Client: The target is immunity protein 21 of a polymorphic toxin system, from Streptosporangiaceae, possibly just one domain of it: MQIWAESSGGPLVLVAEKALKEWTGAKGDDYELACAVDDLGVIRFGAGEPALVFWDEPASVTYFQRLRMFVQWVYGDPGCDVEQAVSELGDVTWEQGPAMDFGGSMVLLDAAVPGPEIQIDEVRGDMDAEAISVEIVPGRYRVDCGEIRPDEHTCFRCYRLVAVA

The starting design is an 80-residue minibinder: GYYARLFRGLSFENAARAYFRLLRRLPLDSREFDEVLEDFYYYLLDEYRRDPEDPVVRYAIEGFYKVEAEARAFRRALAQ

Structure prediction before any mutation:
Amino acid sequence: MQIWAESSGGPLVLVAEKALKEWTGAKGDDYELACAVDDLGVIRFGAGEPALVFWDEPASVTYFQRLRMFVQWVYGDPGCDVEQAVSELGDVTWEQGPAMDFGGSMVLLDAAVPGPEIQIDEVRGDMDAEAISVEIVPGRYRVDCGEIRPDEHTCFRCYRLVAVA
Amino acid sequence: GYYARLFRGLSFENAARAYFRLLRRLPLDSREFDEVLEDFYYYLLDEYRRDPEDPVVRYAIEGFYKVEAEARAFRRALAQ
Repeated sequence: MQIWAESSGGPLVLVAEKALKEWTGAKGDDYELACAVDDLGVIRFGAGEPALVFWDEPASVTYFQRLRMFVQWVYGDPGCDVEQAVSELGDVTWEQGPAMDFGGSMVLLDAAVPGPEIQIDEVRGDMDAEAISVEIVPGRYRVDCGEIRPDEHTCFRCYRLVAVA
Repeated sequence: GYYARLFRGLSFENAARAYFRLLRRLPLDSREFDEVLEDFYYYLLDEYRRDPEDPVVRYAIEGFYKVEAEARAFRRALAQ
């Protein structure tokens, strides 16, 4: 079953697991730095570690490893087969986004929560968590953003990882 | 409201997560969406009054307005 990282009203961030304990969330400056990002961007925290910030909507985000794609649930019927809908996309207008080095074990988390306090992949009666583990083949990626509407009442934002030299 | 009572005992963060989850699963032009949105508005107002300088509450309010704006845009598109 797919687990989603859930927003408490602000952005979600993707950081390396090894740097997670340096994320200060709302107890330090990192949450406000994340909240200053417009839609999608990269910020620096701790000893200069990058964080990818998802601040388009206060919505849940997950990662489909097979597709190398993050998906944000903007709205839609809970019964939707999200991976199938996203995998069958034909015409998506991709907007190129920031590039950064990704690699190994990463964590997608509610930006408000300090890293030392975060509970990863912990669900309680649903498949939503305050943070999820993400495994990404090490490399440099550009993050492209697109949007799909499988029907008029369903909308997902998609963030694909495109390897760059 | 009704949802604030349902979520009694939850931390602010977990209540906010529950409200946002509920809103994203409802049709943006539905009466149910509007009822949840209104209930959440008053919940946020109460939490803001408790601690106006809490950045978690302040940015959840910004998130609330993003959802409200999305619903307005959705309805405008449907009316065309």

Where do they meet?

Consultant: The binder's second and fourth helices lie against target loops, strands and a helix, where acidic residues mix with prolines and aromatic rings. All structures and outcomes here are computed predictions about that interface, not measurements. Each trial is compared with the parent, the best design so far.

Client: The first trial is Arg24Val. In helix 2, the backbone of Arg24 hydrogen-bonds to target Trp73 and Gly76. If this were the only difference from the parent, would predicted binding remain the same?

Consultant: No, it would fall sharply, and no reliable binding mode emerges. Those bonds alone don't explain it, since valine has a backbone too. Its short, branched side chain may lack reach or distort the helix.

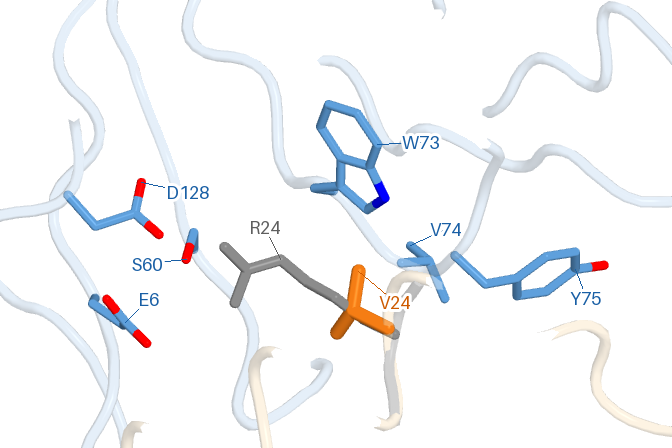
Arg24Val on the parent's pose near target Trp73, Val74 and Tyr75, with the old side chain gray, the new one orange and target residues blue. Dashes in these pictures mark polar contacts in a single prediction; a bond that most other predictions lack is treated as absent in the text.

Client: Phe20Ile changes a helix 2 ring that rests on target Ser8, Gly9 and Pro58. Does the binder become less sticky?

Consultant: Yes, far less sticky in the prediction, with no dependable placement. A flat ring probably suits the surface formed by glycine and proline in a way that branched isoleucine cannot.

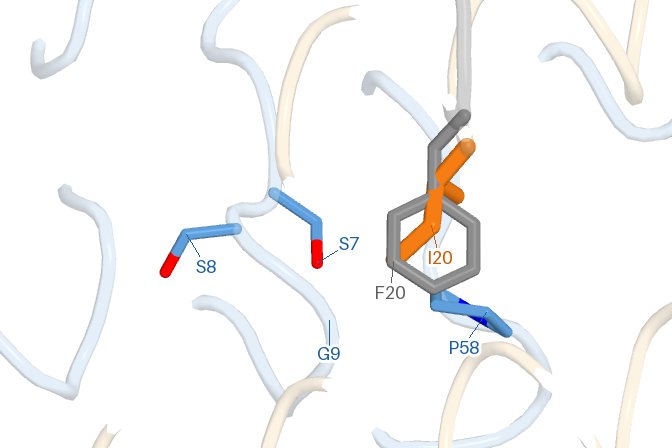
Phe20Ile on the parent's pose, beside target Ser8, Gly9 and Pro58.

Client: After Phe20Ser, which replaces the same ring, does the binder attach better?

Consultant: No, it is predicted to attach much less well. Ser20 finds no lasting contact, the binder shifts, and Arg17, Arg21 and Arg24 each lose an interaction with the target. The ring seems to seat the whole helix.

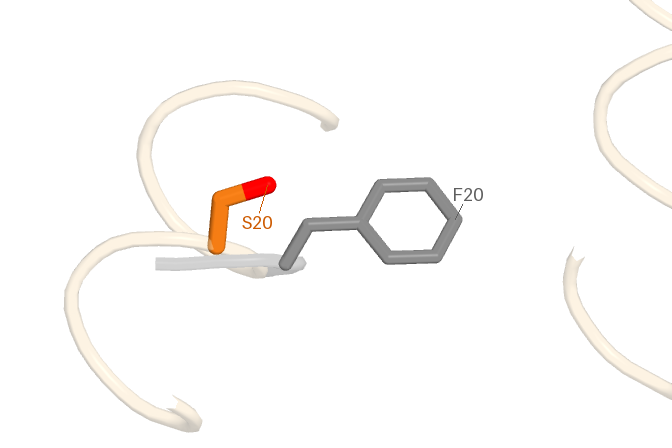
Phe20Ser, with the parent laid onto the variant's pose and no target residue drawn.

Client: With Phe20Met as the only change, would binding hold steady?

Consultant: No, modelled binding drops steeply, and the docking is uncertain. Methionine is large, greasy and flexible, so with isoleucine and serine it suggests that this spot needs the ring's shape as well as hydrophobicity.

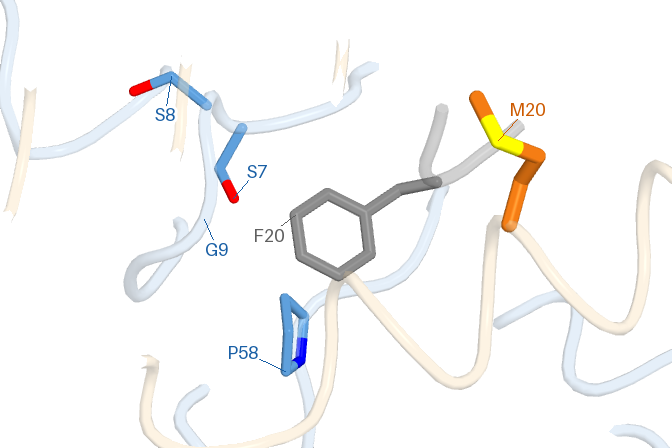
Phe20Met beside target Ser7, Ser8, Gly9 and Pro58.

Client: In Ala16Trp/Arg25Lys, both in helix 2, the alanine touches target Ser8 and the arginine lies against target Pro78. Is this variant less sticky?

Consultant: Yes, much less by prediction, and it has no trustworthy pose. Tryptophan may crowd a space that fits alanine, but neither edit is tested alone.

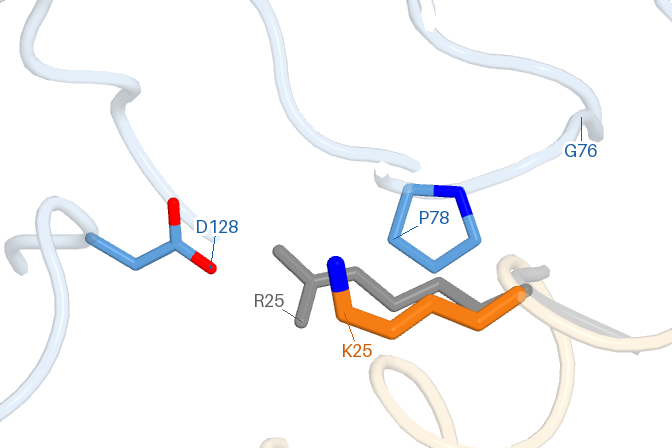
Arg25Lys on the parent's pose, near target Gly76, Pro78 and Asp128.

Client: Arg21Glu alters a helix 2 residue that forms salt bridges with target Glu6 and Asp128. Does the binder attach better than before?

Consultant: No, the computed attachment is far poorer, with no convincing arrangement of the complex. A negative charge facing two carboxylates probably turns attraction into repulsion.

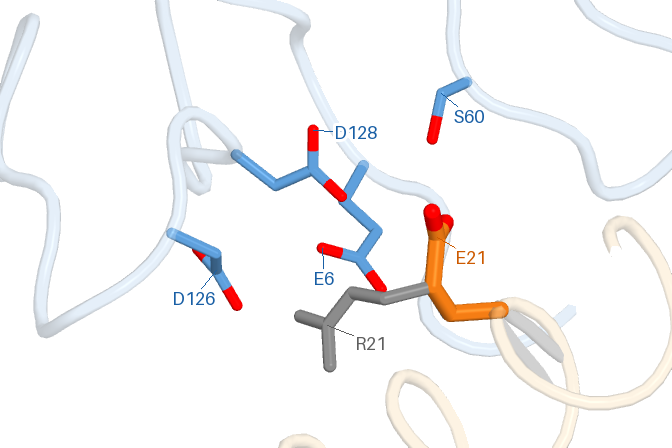
Arg21Glu on the parent's pose, near target Glu6, Asp126 and Asp128.

Client: Val56Arg/Glu70Arg is in helix 4. Val56 grazes target Ala26, Tyr31 and Ala112, while Glu70 rests on target Tyr75, close to the like charge of Glu57. Would binding remain the same?

Consultant: No, it is predicted to increase, and this becomes the parent. Arg56 settles against target Ala26. Arg70 forms salt bridges with target Asp56, Glu57 and Glu147 and lies along Val74 and Tyr75, though it also nears positive Arg149. Binder Lys66 gains a hydrogen bond to the backbone of target Asp56. Matching the acidic patch is a plausible reason, but the gain belongs to the pair of edits.

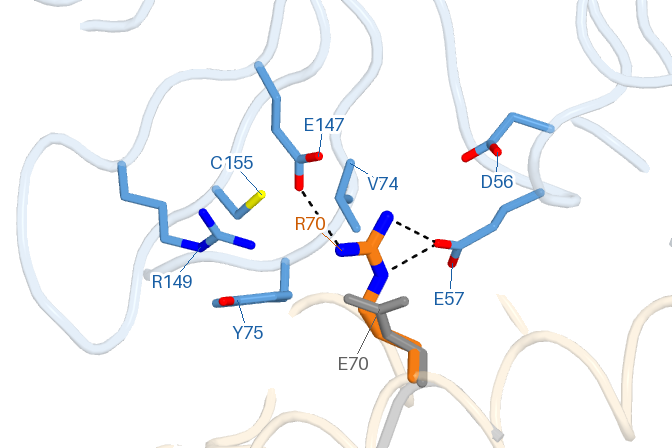
Glu70Arg among target Asp56, Glu57, Val74, Tyr75, Glu147 and Arg149.

Client: Next is Arg24Val/Pro55Phe. In this parent, Arg24 touches target Ala59 and Trp73 and hydrogen-bonds to the backbones of Pro58 and Gly76. Pro55, in helix 4, just brushes target Ala26, Tyr31 and Glu32. Does stickiness decline?

Consultant: Yes, predicted stickiness plunges, and no pose is credible. Arg24Val had that effect alone on the starting design, so it could account for this one. The role of Phe55 stays unknown.

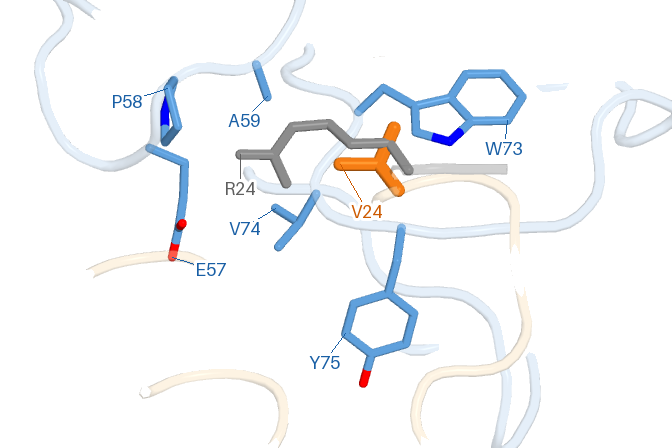
Arg24Val near target Glu57, Pro58, Ala59 and Trp73.

Client: Glu62Gln changes a helix 4 residue lying against target Trp55. Does the binder attach better afterward?

Consultant: No, about as before in the model, so the parent stays. Gln62 only skims that tryptophan, and binder Arg70 loses its bridge to target Asp56. The negative charge at 62 appears dispensable.

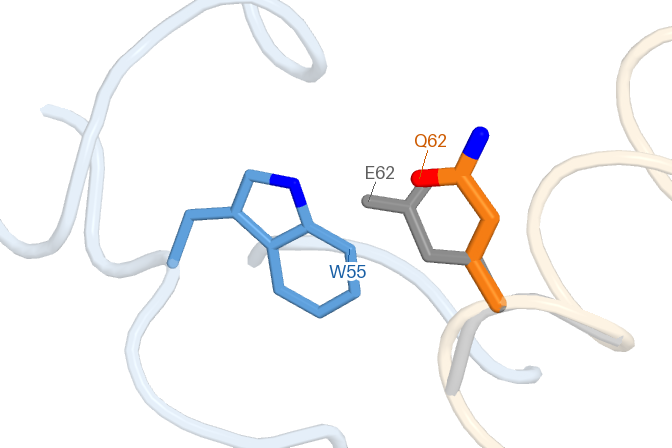
Glu62Gln beside target Trp55.

Client: Lys66, also in helix 4, contacts target Trp55 and Pro58 and hydrogen-bonds to the backbone of Asp56. If Lys66Arg were the only difference, would binding stay the same?

Consultant: Yes, it is expected to stay about the same, and the edit is not kept. Arg66 bonds to the backbones of both target Trp55 and Asp56 but gives up Pro58. Either long, positive hydrogen-bond donor seems to serve.

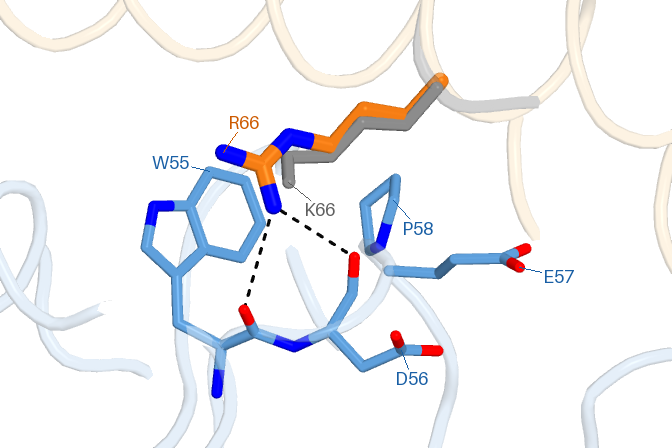
Lys66Arg beside target Trp55, Asp56, Glu57 and Pro58.

Client: Glu13Ala replaces a helix 2 residue that leans on target Ser8. Is the binder less sticky?

Consultant: No, it is predicted to be stickier, and the edit is carried forward. Ala13 hardly reaches that serine, while binder Arg24 trades packing on target Ala59 and Trp73 for Val74. These contacts don't explain the gain. Shedding a negative charge near an acidic surface may help, as may alanine's preference for helices.

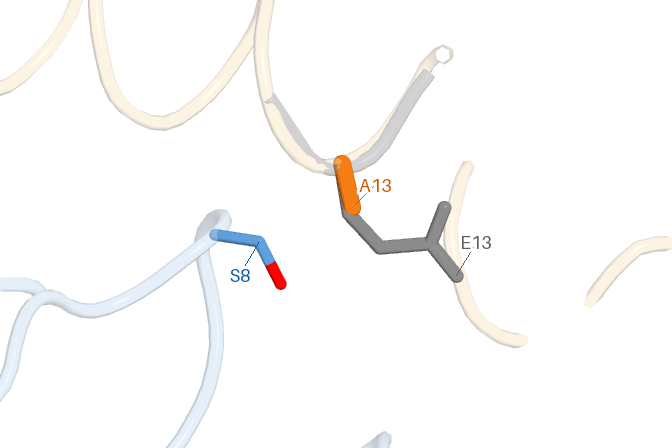
Glu13Ala beside target Ser8.

Client: Now Tyr59Glu/Arg70Phe, in helix 4. Tyr59 lies on target Tyr31, Glu32 and Cys35. Arg70 bridges to target Glu57 and Glu147 and touches Val74 and Tyr75. Does attachment improve?

Consultant: No, the modelled attachment is much weaker, and the binder cannot be placed with confidence. Phenylalanine cannot form salt bridges, and glutamate puts a negative charge where a ring met target Glu32. Either edit or both could be responsible.

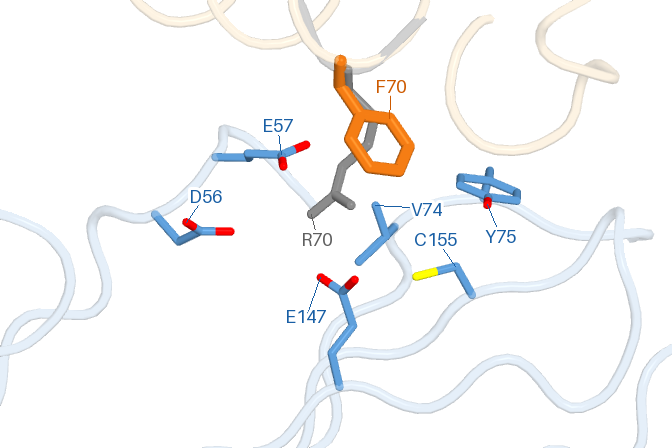
Arg70Phe on the parent's pose, among target Asp56, Glu57, Tyr75 and Glu147.

Client: Arg17Glu/Arg21Glu is in helix 2. Arg17 touches target Glu6 and Ser8 and pairs with Asp110 and Glu130. Arg21 pairs with target Glu6 and Asp128 and bonds to the backbone of Asp126. Would binding be unchanged?

Consultant: No, computed binding decreases greatly. Glu17 keeps the packing but faces target Asp110, and Glu21 faces target Glu6, Asp126 and Asp128. Binder Arg24 also loses its bridge to target Glu57. Repulsion is the likely cause, though Arg21Glu was already damaging alone, so the share of Glu17 is unclear.

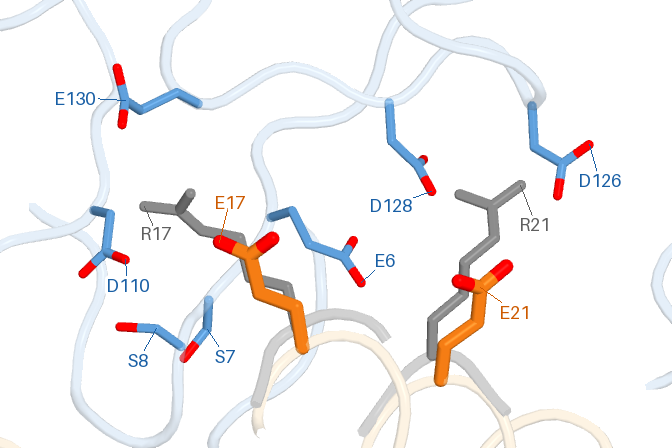
Arg17Glu/Arg21Glu near target Glu6, Asp110, Asp126, Asp128 and Glu130.

Client: Tyr59Met replaces the ring lying on target Tyr31, Glu32 and Cys35. Does the binder lose stickiness?

Consultant: No, it is about equally sticky in the prediction, and the parent is retained. Met59 keeps target Tyr31 and Cys35 and adds Gly10 and Trp55, while binder Glu62 and Val67 lose their packing. This patch apparently accepts a large hydrophobic side chain without a ring.

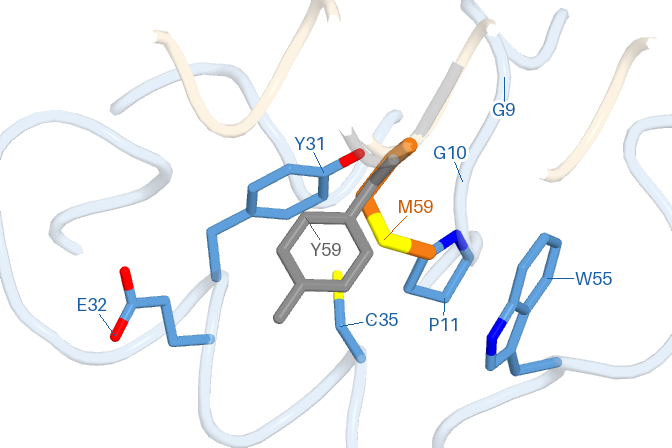
Tyr59Met among target Gly10, Tyr31, Cys35 and Trp55.

Client: In Arg21Lys/Arg24Lys, the old Arg21 contacts target Glu6, Asp126 and Asp128. Arg24 bridges to target Glu57 and hydrogen-bonds with Pro58, Trp73, Val74 and Gly76. Does the binder attach better?

Consultant: No, predicted attachment is much as before, so the edits are dropped. Lys21 keeps only the bridge to target Asp128, while Lys24 preserves the salt bridge and all those hydrogen bonds. Set against Arg21Glu and Arg24Val, this suggests that a long, positive side chain matters more than arginine specifically.

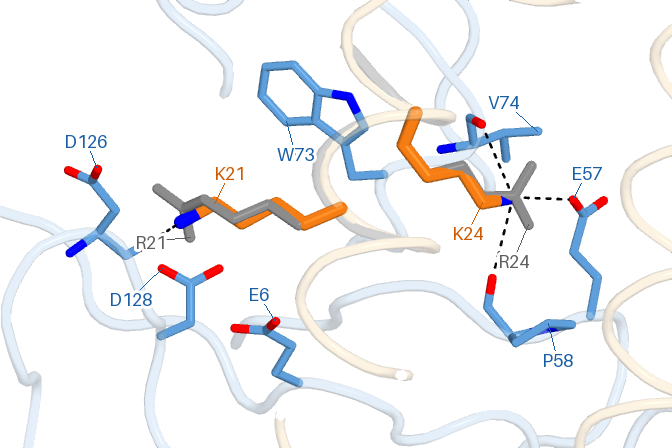
Arg21Lys/Arg24Lys near target Glu6, Glu57, Pro58, Val74 and Asp128.

Client: Consider Arg17Leu/Leu78Met. Arg17 has its bridges to target Asp110 and Glu130, and Leu78, in helix 4, grazes target Glu152. Would binding remain the same?

Consultant: No, it is predicted to fall a long way. Leu17 rests on target Glu6, Ser7 and Ser8 without either bridge, and binder Arg24 switches from target Glu57 to Glu6. Met78 still only grazes Glu152. The missing charge at 17 is the likelier cause, as Arg17Glu also removes it, but neither trial isolates that position.

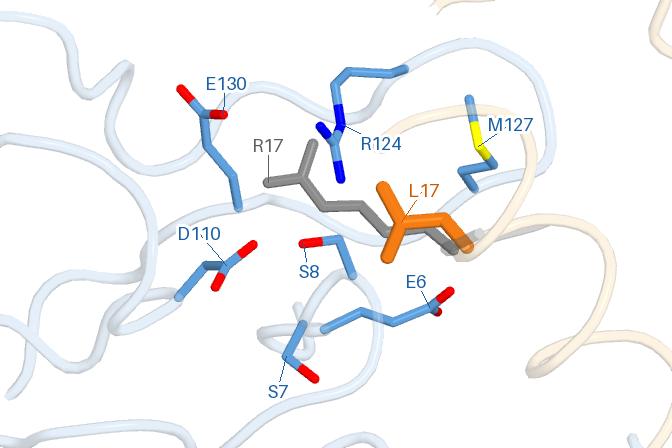
Arg17Leu near target Glu6, Ser7, Ser8, Asp110 and Glu130.

Client: Which design comes out best overall?

Consultant: Glu13Ala/Val56Arg/Glu70Arg, with a confidently modelled interface and far better predicted binding than the start: GYYARLFRGLSFANAARAYFRLLRRLPLDSREFDEVLEDFYYYLLDEYRRDPEDPRVRYAIEGFYKVEARARAFRRALAQ

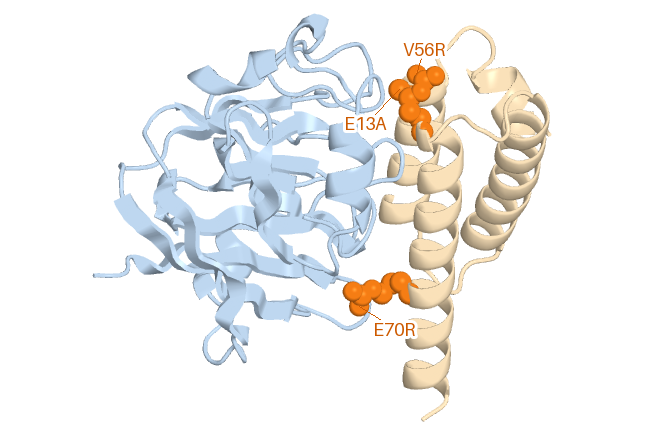
The final complex, with the target pale blue, the binder pale orange and side chains that differ from the start as orange spheres.

Client: What does this target want from a binder?

Consultant: The predictions favor an aromatic anchor surrounded by positive charge. On helix 2, keep Phe20 against target Ser8, Gly9 and Pro58. Keep long, positive side chains at binder positions 21 and 24, where lysine also serves, and probably Arg17 for target Asp110 and Glu130. Alanine is preferred to glutamate at 13.

On helix 4, they favor Arg70 facing target Glu57 and Glu147, a change supported together with Arg56. Binder position 59 takes tyrosine or methionine, 66 lysine or arginine, and 62 glutamate or glutamine.

Avoid isoleucine, methionine or serine at 20, valine at 24, and acidic residues facing the target's carboxylates, especially at 21. Bulk at 16, glutamate at 59 and loss of positive charge at 17 or 70 are also suspect, though only from combined edits.